# Fitting a helical minibinder to a head-tail joining protein

The starting design is an 81-residue minibinder that lays two helices across the strands and loops of its target, a head-tail joining protein. All structures and binding changes described here are computational predictions, not observations.

Target sequence: MLSGYVPVTRRRRGPASKDQYGNPVPGQWENVALPPAVFAPATSTEPISAGAMPVTVPAALYWRNTTIDVTAEDHLIVDGIEYRVEGRPSPYPKGMVVQIRANEDKVSE

Starting design: SDEEEEEKLEEIELIIDIIIILIEAILHAIEELKEVEEEAEEAEDPDKKEKIKKEIKKLKKQIIQYIEFLIQRIEQLEELL

Predicted starting complex, target first:
């Protein structure tokens, strides 16, 4: 079932820096609100015959009449769940489709 | 009931939005494919030509994938109507 237009947060690592002693300090994760998108969850089709792989449609976010600044290295948060971007997003003038997959939990607990 | 009909109409509107977005993405990808195919025919360097042919294959897969998504959304819409 579609979730309608939902808030989306982009999680992007900021630039690396150095401390006062010249030691490298990794960039911090930065969260930025994006325009709302239609969230379409992943679906799967049952295989017709034994041994066949199920057909899965990956989850995706859909933006209309705009292009969103999202790269393959970004994470996207929808309804408190963090997703990775699948592949490299391809923006076009009238919108954007971003395929996503569940993120393995690497966030500090 | 009025609430059930409103929920159904809202779902139809969301599906239509997705369909519009997918059609526009497919049309854009088809235009890109035509440009990349011309680039492949004009390339003289075999290594460059091979890189472009890999990009063509990727674009064709993307177009087919979006068409599959579109078909599923149309079927979903048909079930609601």
């Amino acid at each position: 079932m579609l979730s309608g237009y939902v808030p989306v947060t982009r999680r992007r690592r900021g630039p690396a820096s150095k401390d006062q002693y010249g030691n490298p300090v990794p960039g911090q994760w930065e969260n930025v609100a994006l325009p709302p998108a239609v969230f379409a969850p992943a679906t799967s089709t049952e295989p017709i015959s034994a041994g066949a792989m199920p057909v899965t449609v990956p989850a995706a976010l859909y933006w209309r009449n705009t292009t969103i600044d999202v790269t393959a290295e970004d994470h996207l948060i929808v309804d408190g769940i963090e997703y990775r971007v699948e592949g490299r997003p391809s923006p076009y003038p009238k919108g954007m489709v971003v395929q996503i997959r569940a993120n393995e939990d690497k966030v500090s607990e | 009931s009025d609430e059930e009909e409103e929920e159904k109409l809202e779902e139809i509107e969301l599906i239509i939005d997705i369909i519009i977005i997918l059609i526009e993405a497919i049309l854009h990808a088809i235009e890109e494919l035509k440009e990349v195919e011309e680039e492949a025919e004009e390339a003289e360097d075999p290594d460059k030509k091979e890189k472009i042919k890999k990009e063509i294959k990727k674009l064709k897969k993307q177009i087919i994938q979006y068409i599959e998504f579109l078909i599923q959304r149309i079927e979903q819409l048909e079930e609601l109507l």

Helix 1 makes most of the contact. Its Leu14, Ile15, Ile18, Ile21 and Leu22 cover a surface that includes target Leu2, Tyr5, Val38 and Tyr62. Binder Asp17 forms a salt bridge with target Arg64, while binder Ala25 and His28 rest on target Tyr92. Helix 2 reaches target Val57, Pro58, Val97 and Gln99.

Each mutant is built from, and compared with, the best design so far, called the template. All edits are in the binder.

## 1. His28→Leu + Phe69→Val + Gln72→Phe + Arg73→Asp

Predicted affinity decreases sharply. In the template, His28 lies against target Tyr92 and Phe69 against target Val57 and Pro58, while Gln72 and Arg73 only graze the surface. The mutant cannot be placed reliably on the target, and the loss cannot be assigned to any one edit.

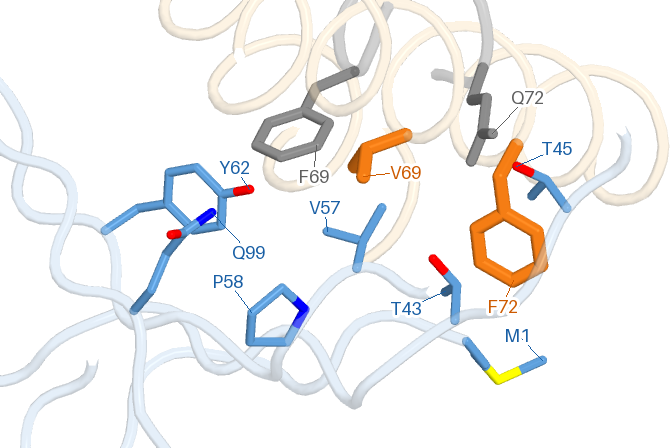
Phe69→Val and Gln72→Phe near target Thr43, Thr45, Val57 and Pro58, with old side chains gray, new ones orange and target residues blue. Throughout, dashed lines are the polar contacts of just the one model drawn; the text counts only contacts that most of the models share.

## 2. Ile20→Asp

This mutant is a poorer predicted binder. Ile20 rests against target Arg64, but aspartate, despite its complementary charge, only brushes target Lys94. Hydrogen bonds to target Tyr5 and Tyr92 also disappear. Nonpolar contact with the arginine seems more useful here than another acid.

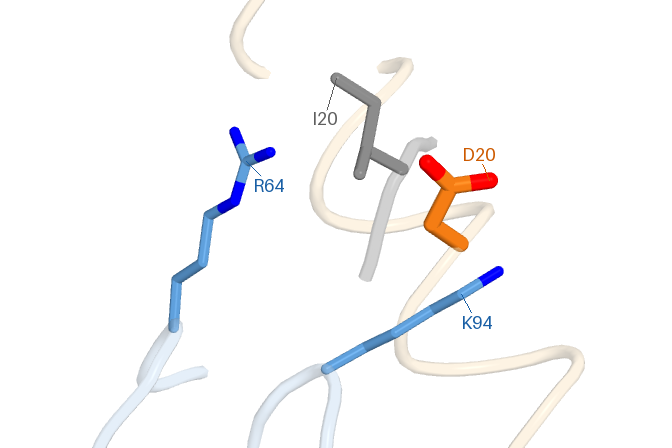
Ile20→Asp beside target Arg64 and Lys94.

## 3. Glu13→Ser + Gln65→Glu + Tyr66→Leu + Phe69→Arg

Predicted affinity increases, and this mutant becomes the template. Leu66 keeps the tyrosine's contact with target Val97 and adds target Ser90. Glu65 gives up a hydrogen bond to target Gln99, Arg69 leaves target Val57 and Pro58, and position 13 still has no stable partner.

Elsewhere, binder Leu22 reaches target Val97, and binder His28 hydrogen-bonds to the backbone of target Pro91. Better overall seating may explain the gain, but no single edit can be credited.

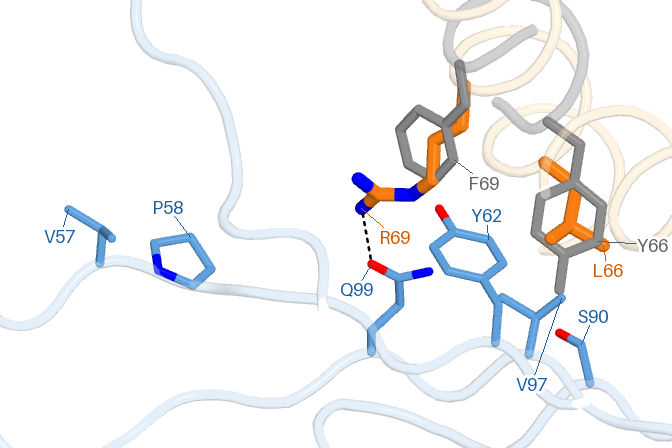
Phe69→Arg and Tyr66→Leu with target Val57, Pro58, Ser90, Val97 and Gln99.

## 4. Leu14→Arg

The result is a much poorer predicted binder. Leu14 nestles against target Leu2, Gly4 and Tyr5, whereas arginine makes only glancing contacts. Binder Ile15 and Ile18 also lose target Leu2. A charged side chain probably disrupts this largely nonpolar cluster.

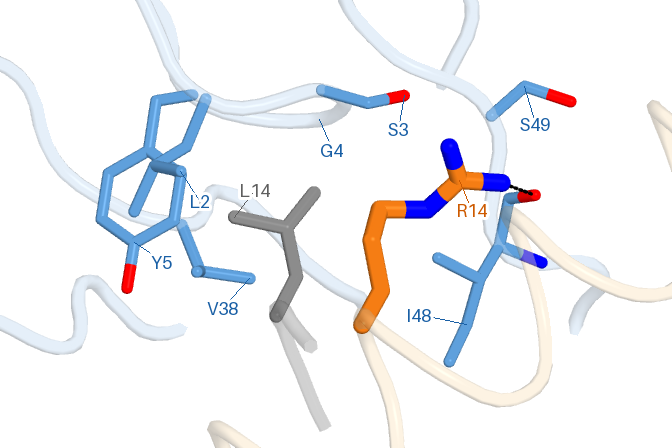
Leu14→Arg with target Leu2, Gly4, Tyr5, Ile48 and Ser49.

## 5. Leu14→Ala

Predicted affinity again decreases greatly. Of the leucine's partners, alanine retains only target Leu2, and binder Asp17 loses its bonds to target Tyr5 and Arg64. Together with mutant 4, this suggests that position 14 needs both bulk and nonpolar character.

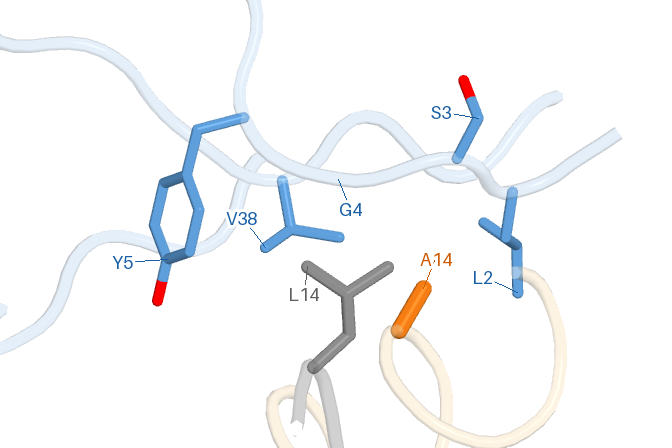
Leu14→Ala beside target Leu2, Gly4 and Tyr5.

## 6. Arg73→Met

Methionine makes a poorer predicted binder. Arg73 lightly touches target Leu2, Ala40 and Pro41, while its replacement finds no lasting contact. The binder shifts, taking its Leu14 off target Gly4 and Tyr5. Even a peripheral residue can apparently influence how the other helix sits.

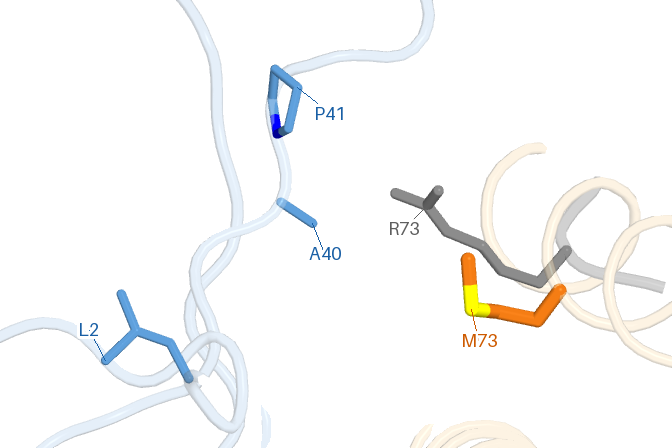
Arg73→Met near target Leu2, Ala40 and Pro41.

## 7. Arg69→Phe

Predicted affinity is essentially unchanged, and the template keeps Arg69. The restored phenylalanine lies against target Gln99, which arginine only skims, yet brings no clear benefit. This reversal suggests that Phe69→Arg was not essential to the gain in mutant 3.

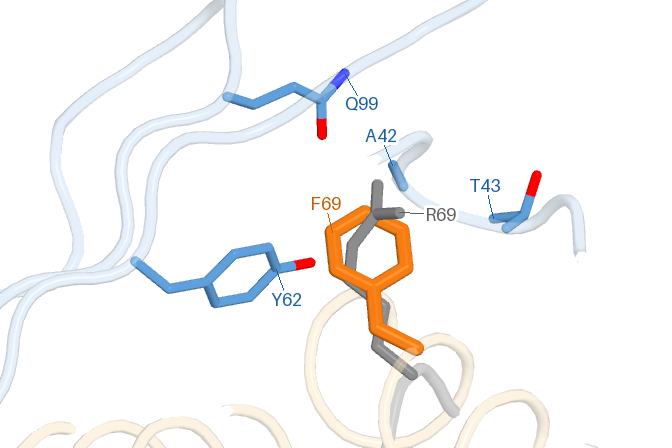
Arg69→Phe with target Ala42, Thr43, Tyr62 and Gln99.

## 8. Ile18→Trp + Ile20→Tyr + Ala25→Val + Arg69→Leu

This combination is a far poorer predicted binder, with no dependable bound structure. In the template, Ile18 fits among target Leu2, Val38 and Tyr62, Ile20 meets target Arg64, and the other two sites make light contact. Enlarging three helix 1 side chains may crowd the interface, though their effects cannot be separated.

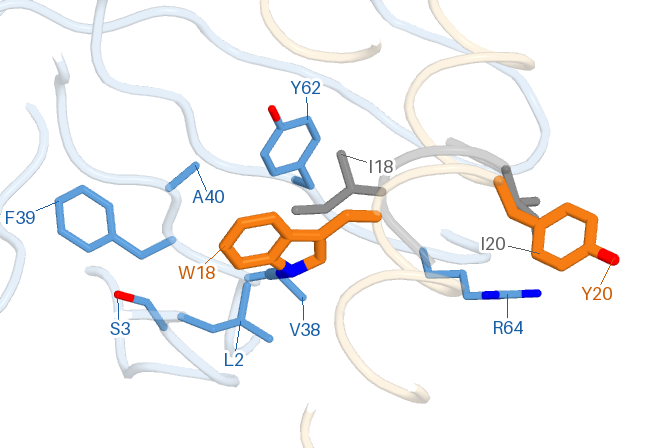
Ile18→Trp and Ile20→Tyr with target Leu2, Val38, Tyr62 and Arg64.

## 9. Arg73→Asp

A large decrease in predicted affinity follows. Faint contacts with target Leu2, Ala40 and Pro41 give way to a faint one with target Tyr62, to which binder Arg69 now hydrogen-bonds. These contacts do not explain the loss. Charge may matter, since reversing it costs more than removing it with methionine.

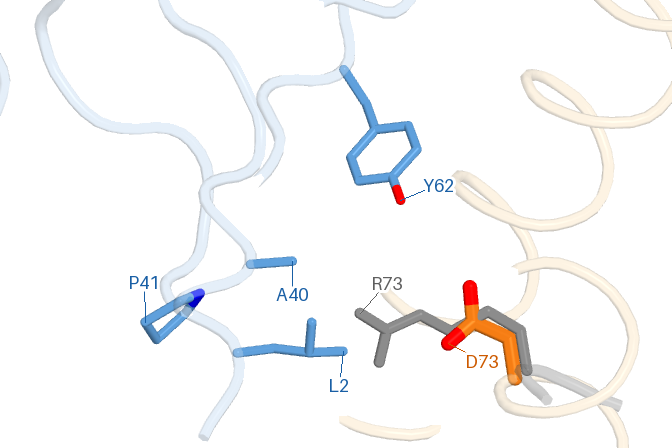
Arg73→Asp near target Leu2, Ala40, Pro41 and Tyr62.

## 10. Ile18→Tyr + Gln62→Asn + Arg69→Asn + Arg73→Val

Predicted affinity decreases steeply, and the mutant's placement is uncertain. Binder Gln62 hydrogen-bonds to target Ser90 and the backbone of target Arg88 and Pro89, which the shorter asparagine might not reach. Tyrosine might also overfill the space around binder Ile18, but neither explanation is tested alone.

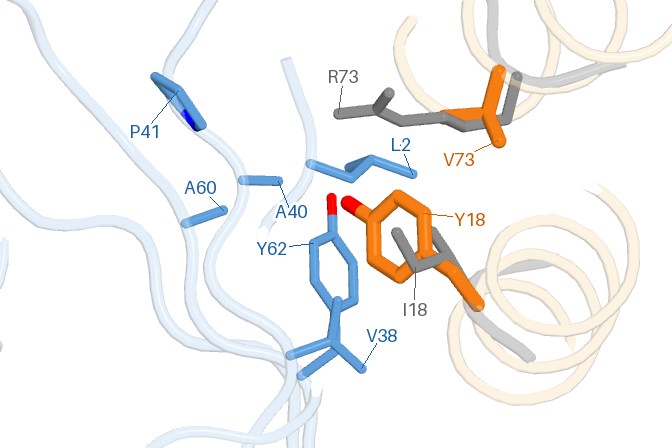
Ile18→Tyr and Arg73→Val, overlaid on the template's pose, with target Leu2, Val38, Ala40 and Tyr62.

## 11. His28→Ile

This single edit yields a much poorer predicted binder. His28 sits against the target loop of Pro91, Tyr92 and Pro93 and hydrogen-bonds to its backbone. With isoleucine, no convincing complex emerges. The loop probably favors a flat, polar ring over a branched side chain unable to form that bond.

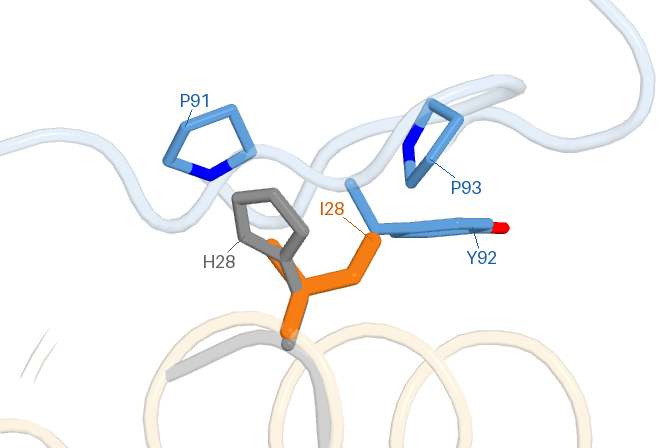
His28→Ile, overlaid on the template's pose, beside target Pro91, Tyr92 and Pro93.

## 12. Ala29→Lys

The mutant is a better predicted binder and becomes the template. Alanine has no stable target contact, and lysine only brushes target Gly87, Arg88 and Gln99, but the binder settles differently. Its Leu14 moves from target Gly4 and Tyr5 to target Arg64, its Glu10 forms a salt bridge with that arginine, and its Ile21 gains target Gly95. The benefit plausibly comes from this new arrangement more than from the lysine's own contacts.

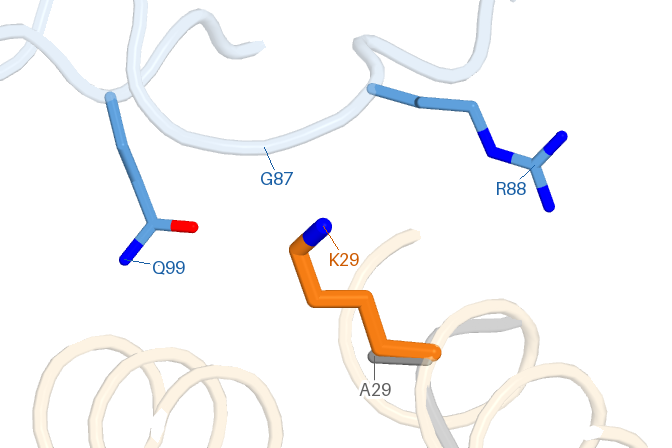
Ala29→Lys near target Gly87, Arg88 and Gln99, with the earlier binder overlaid on the new pose.

## 13. Ile18→Met + Ile21→Val + Lys29→Asp + Leu66→Asn

Predicted affinity decreases greatly. Met18 and Val21 still make close contacts, including with target Tyr62, but Asn66 loses the leucine's fit against target Val97 and Gln99, and Asp29 merely grazes target Ser90. Binder Leu14 returns to its earlier site, and binder Glu10 loses its salt bridge. That shift may contribute, though no edit is isolated.

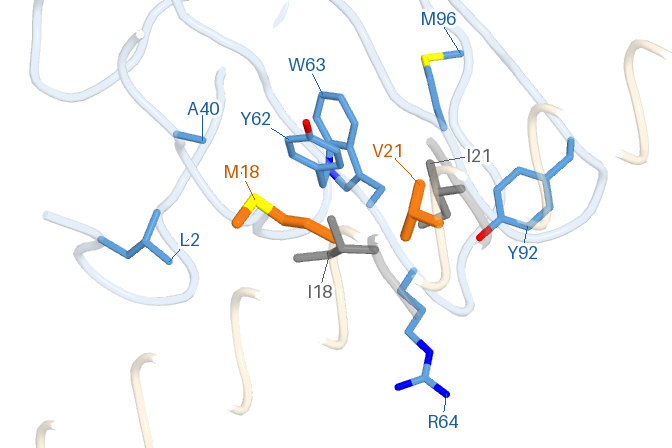
Ile21→Val and Ile18→Met with target Leu2, Tyr62, Arg64, Tyr92 and Met96.

## 14. Glu32→Gln

Here the result is a poorer predicted binder. Both side chains lie just within reach of target Arg88, so the contacts show no cause. Glutamine is similar in shape but neutral, which points to a lost electrostatic attraction as a possible reason.

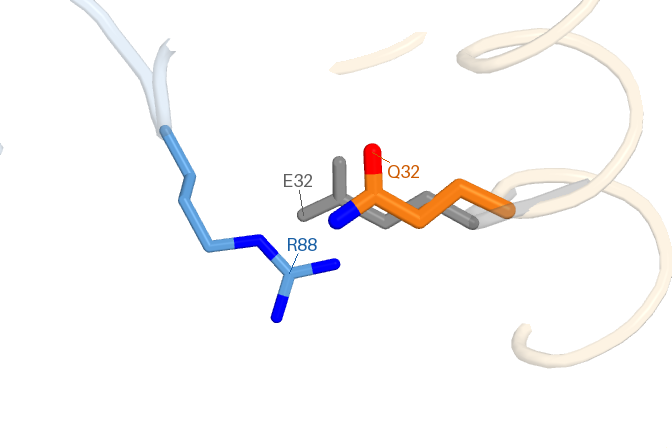
Glu32→Gln beside target Arg88.

## 15. Glu10→Lys + Ile18→Glu + Glu24→Leu + Ala25→Phe

The decrease in predicted affinity is large, and no reliable binding mode is found. Lys10 removes the acid paired with target Arg64, Glu18 puts charge where isoleucine meets target Leu2 and Tyr62, and the other edits replace residues resting on target Tyr92. Any of these could be costly.

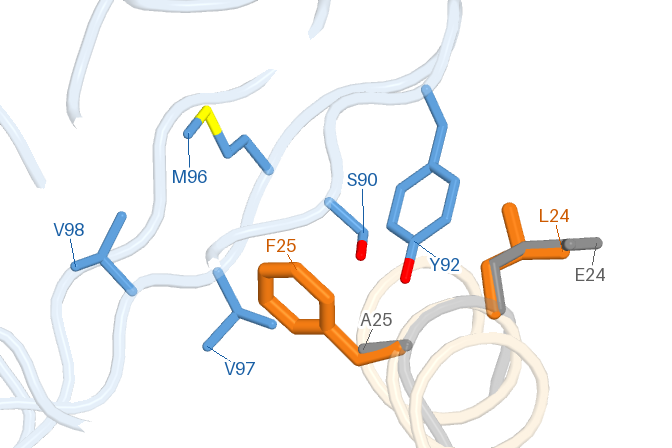
Ala25→Phe and Glu24→Leu, overlaid on the template's pose, with target Ser90, Tyr92 and Val97.

## 16. Glu24→Gln + Gln62→Asn + Glu65→Asp + Arg73→Lys

These conservative edits give a poorer predicted binder. Gln24 stays on target Tyr92, and Asn62 and Asp65 preserve hydrogen bonds to target Gln99. However, binder positions 73 and 18 both lose target Leu2. That loss may outweigh any relief from moving the acid at position 65 away from target Glu86.

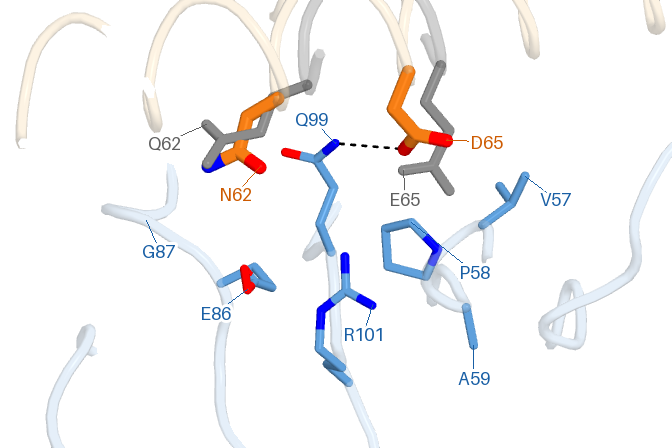
Glu65→Asp and Gln62→Asn with target Val57, Pro58, Glu86 and Gln99.

## 17. Lys29→Phe

Predicted affinity decreases. Phenylalanine presses against target Ser90 and Pro91, making closer contact than lysine does, but the binder moves and its Glu10, Leu14 and Asp17 lose interactions with target Arg64. The local gain appears too small to repay those distant losses.

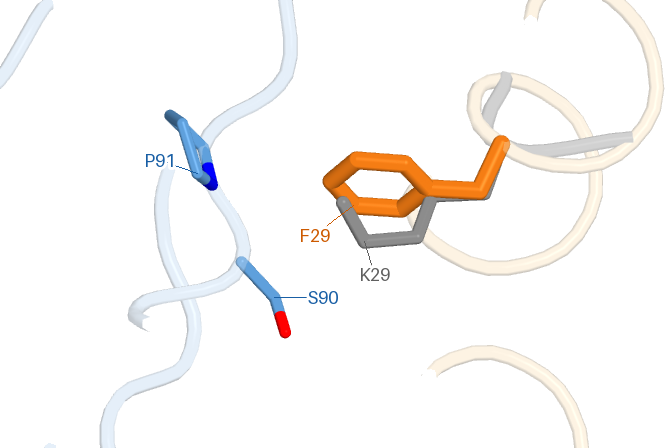
Lys29→Phe beside target Ser90 and Pro91, with the template overlaid on the mutant's pose.

## 18. Ser13→Trp + Leu14→Tyr + Ile21→Gln + Arg73→Ile

This is a far poorer predicted binder, and its position on the target is unresolved. The edits add two large rings near target Arg64, place a polar group where Ile21 meets target Gly95, Met96 and Val97, and remove the arginine lying on target Leu2. Crowding and lost packing are both plausible causes.

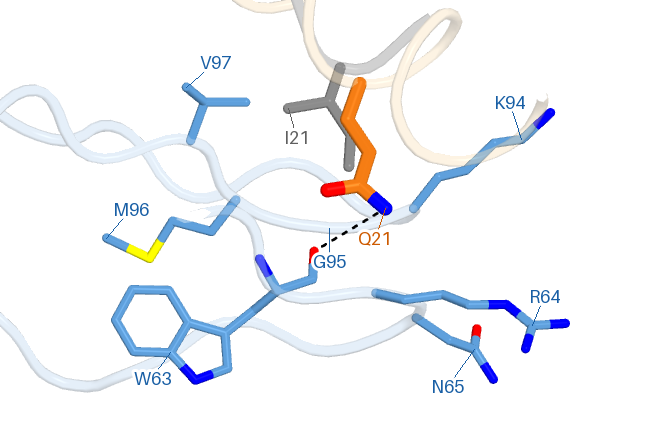
Ile21→Gln with target Arg64, Gly95, Met96 and Val97.

## 19. Lys29→Gln

With glutamine, predicted affinity decreases sharply. It trades the lysine's light contacts for a close fit to target Ser90 and a hydrogen bond to the backbone of target Pro91. As with phenylalanine, the binder shifts and loses interactions with target Arg64. Lysine seems to favor the arrangement around that arginine, although the contacts do not explain why glutamine costs more than phenylalanine.

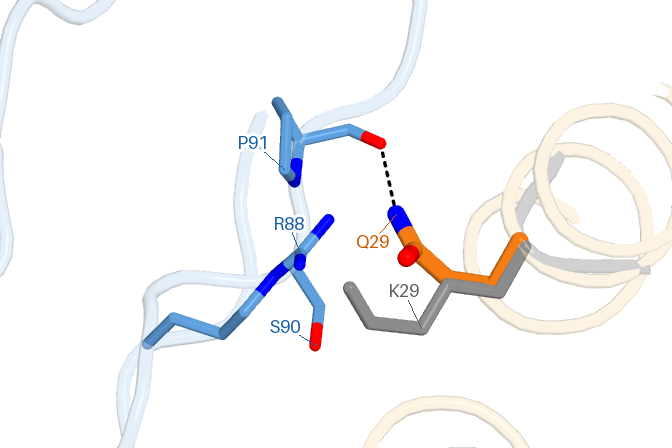
Lys29→Gln near target Arg88, Ser90 and Pro91, with the template overlaid on the mutant's pose.

## The final design and what the target wants

Mutant 12 is the best design and a far better predicted binder than the start. It carries Glu13→Ser + Ala29→Lys + Gln65→Glu + Tyr66→Leu + Phe69→Arg, and its interface is modelled with confidence.

Final design: SDEEEEEKLEEISLIIDIIIILIEAILHKIEELKEVEEEAEEAEDPDKKEKIKKEIKKLKKQIIELIERLIQRIEQLEELL

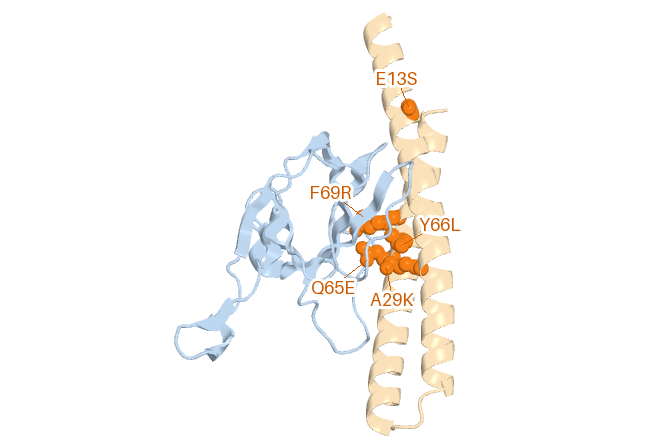
The final complex, with the target pale blue, the binder pale orange and side chains that differ from the start as orange spheres.

The predictions favor medium-sized nonpolar side chains along helix 1: Leu14 against target Arg64, Ile18 and Leu22 on target Tyr62, and Ile21 along target Gly95 to Val97. Around this core they favor polar and charged residues. Binder Glu10 and Asp17 pair with target Arg64, binder His28 hydrogen-bonds to target Ser90, and binder Glu32 lies near target Arg88. Lysine is the best residue tried at position 29, apparently through its effect on the binder's placement.

On helix 2, Leu66 covers target Val97 and Gln99, while Gln62 and Glu65 hydrogen-bond to target Gln99. Arginine is preferred at position 73, beside target Leu2. Position 69 accepts either arginine or phenylalanine, at least in the earlier pose.

The predictions argue against shrinking Leu14 or making it arginine, putting aspartate at position 20 or 73, replacing His28 with isoleucine, and neutralizing Glu32. Aromatic or charged residues at position 18 also look unfavorable, though they appear only alongside other edits. Closer contact at one site is a poor predicted trade when it draws helix 1 away from target Arg64.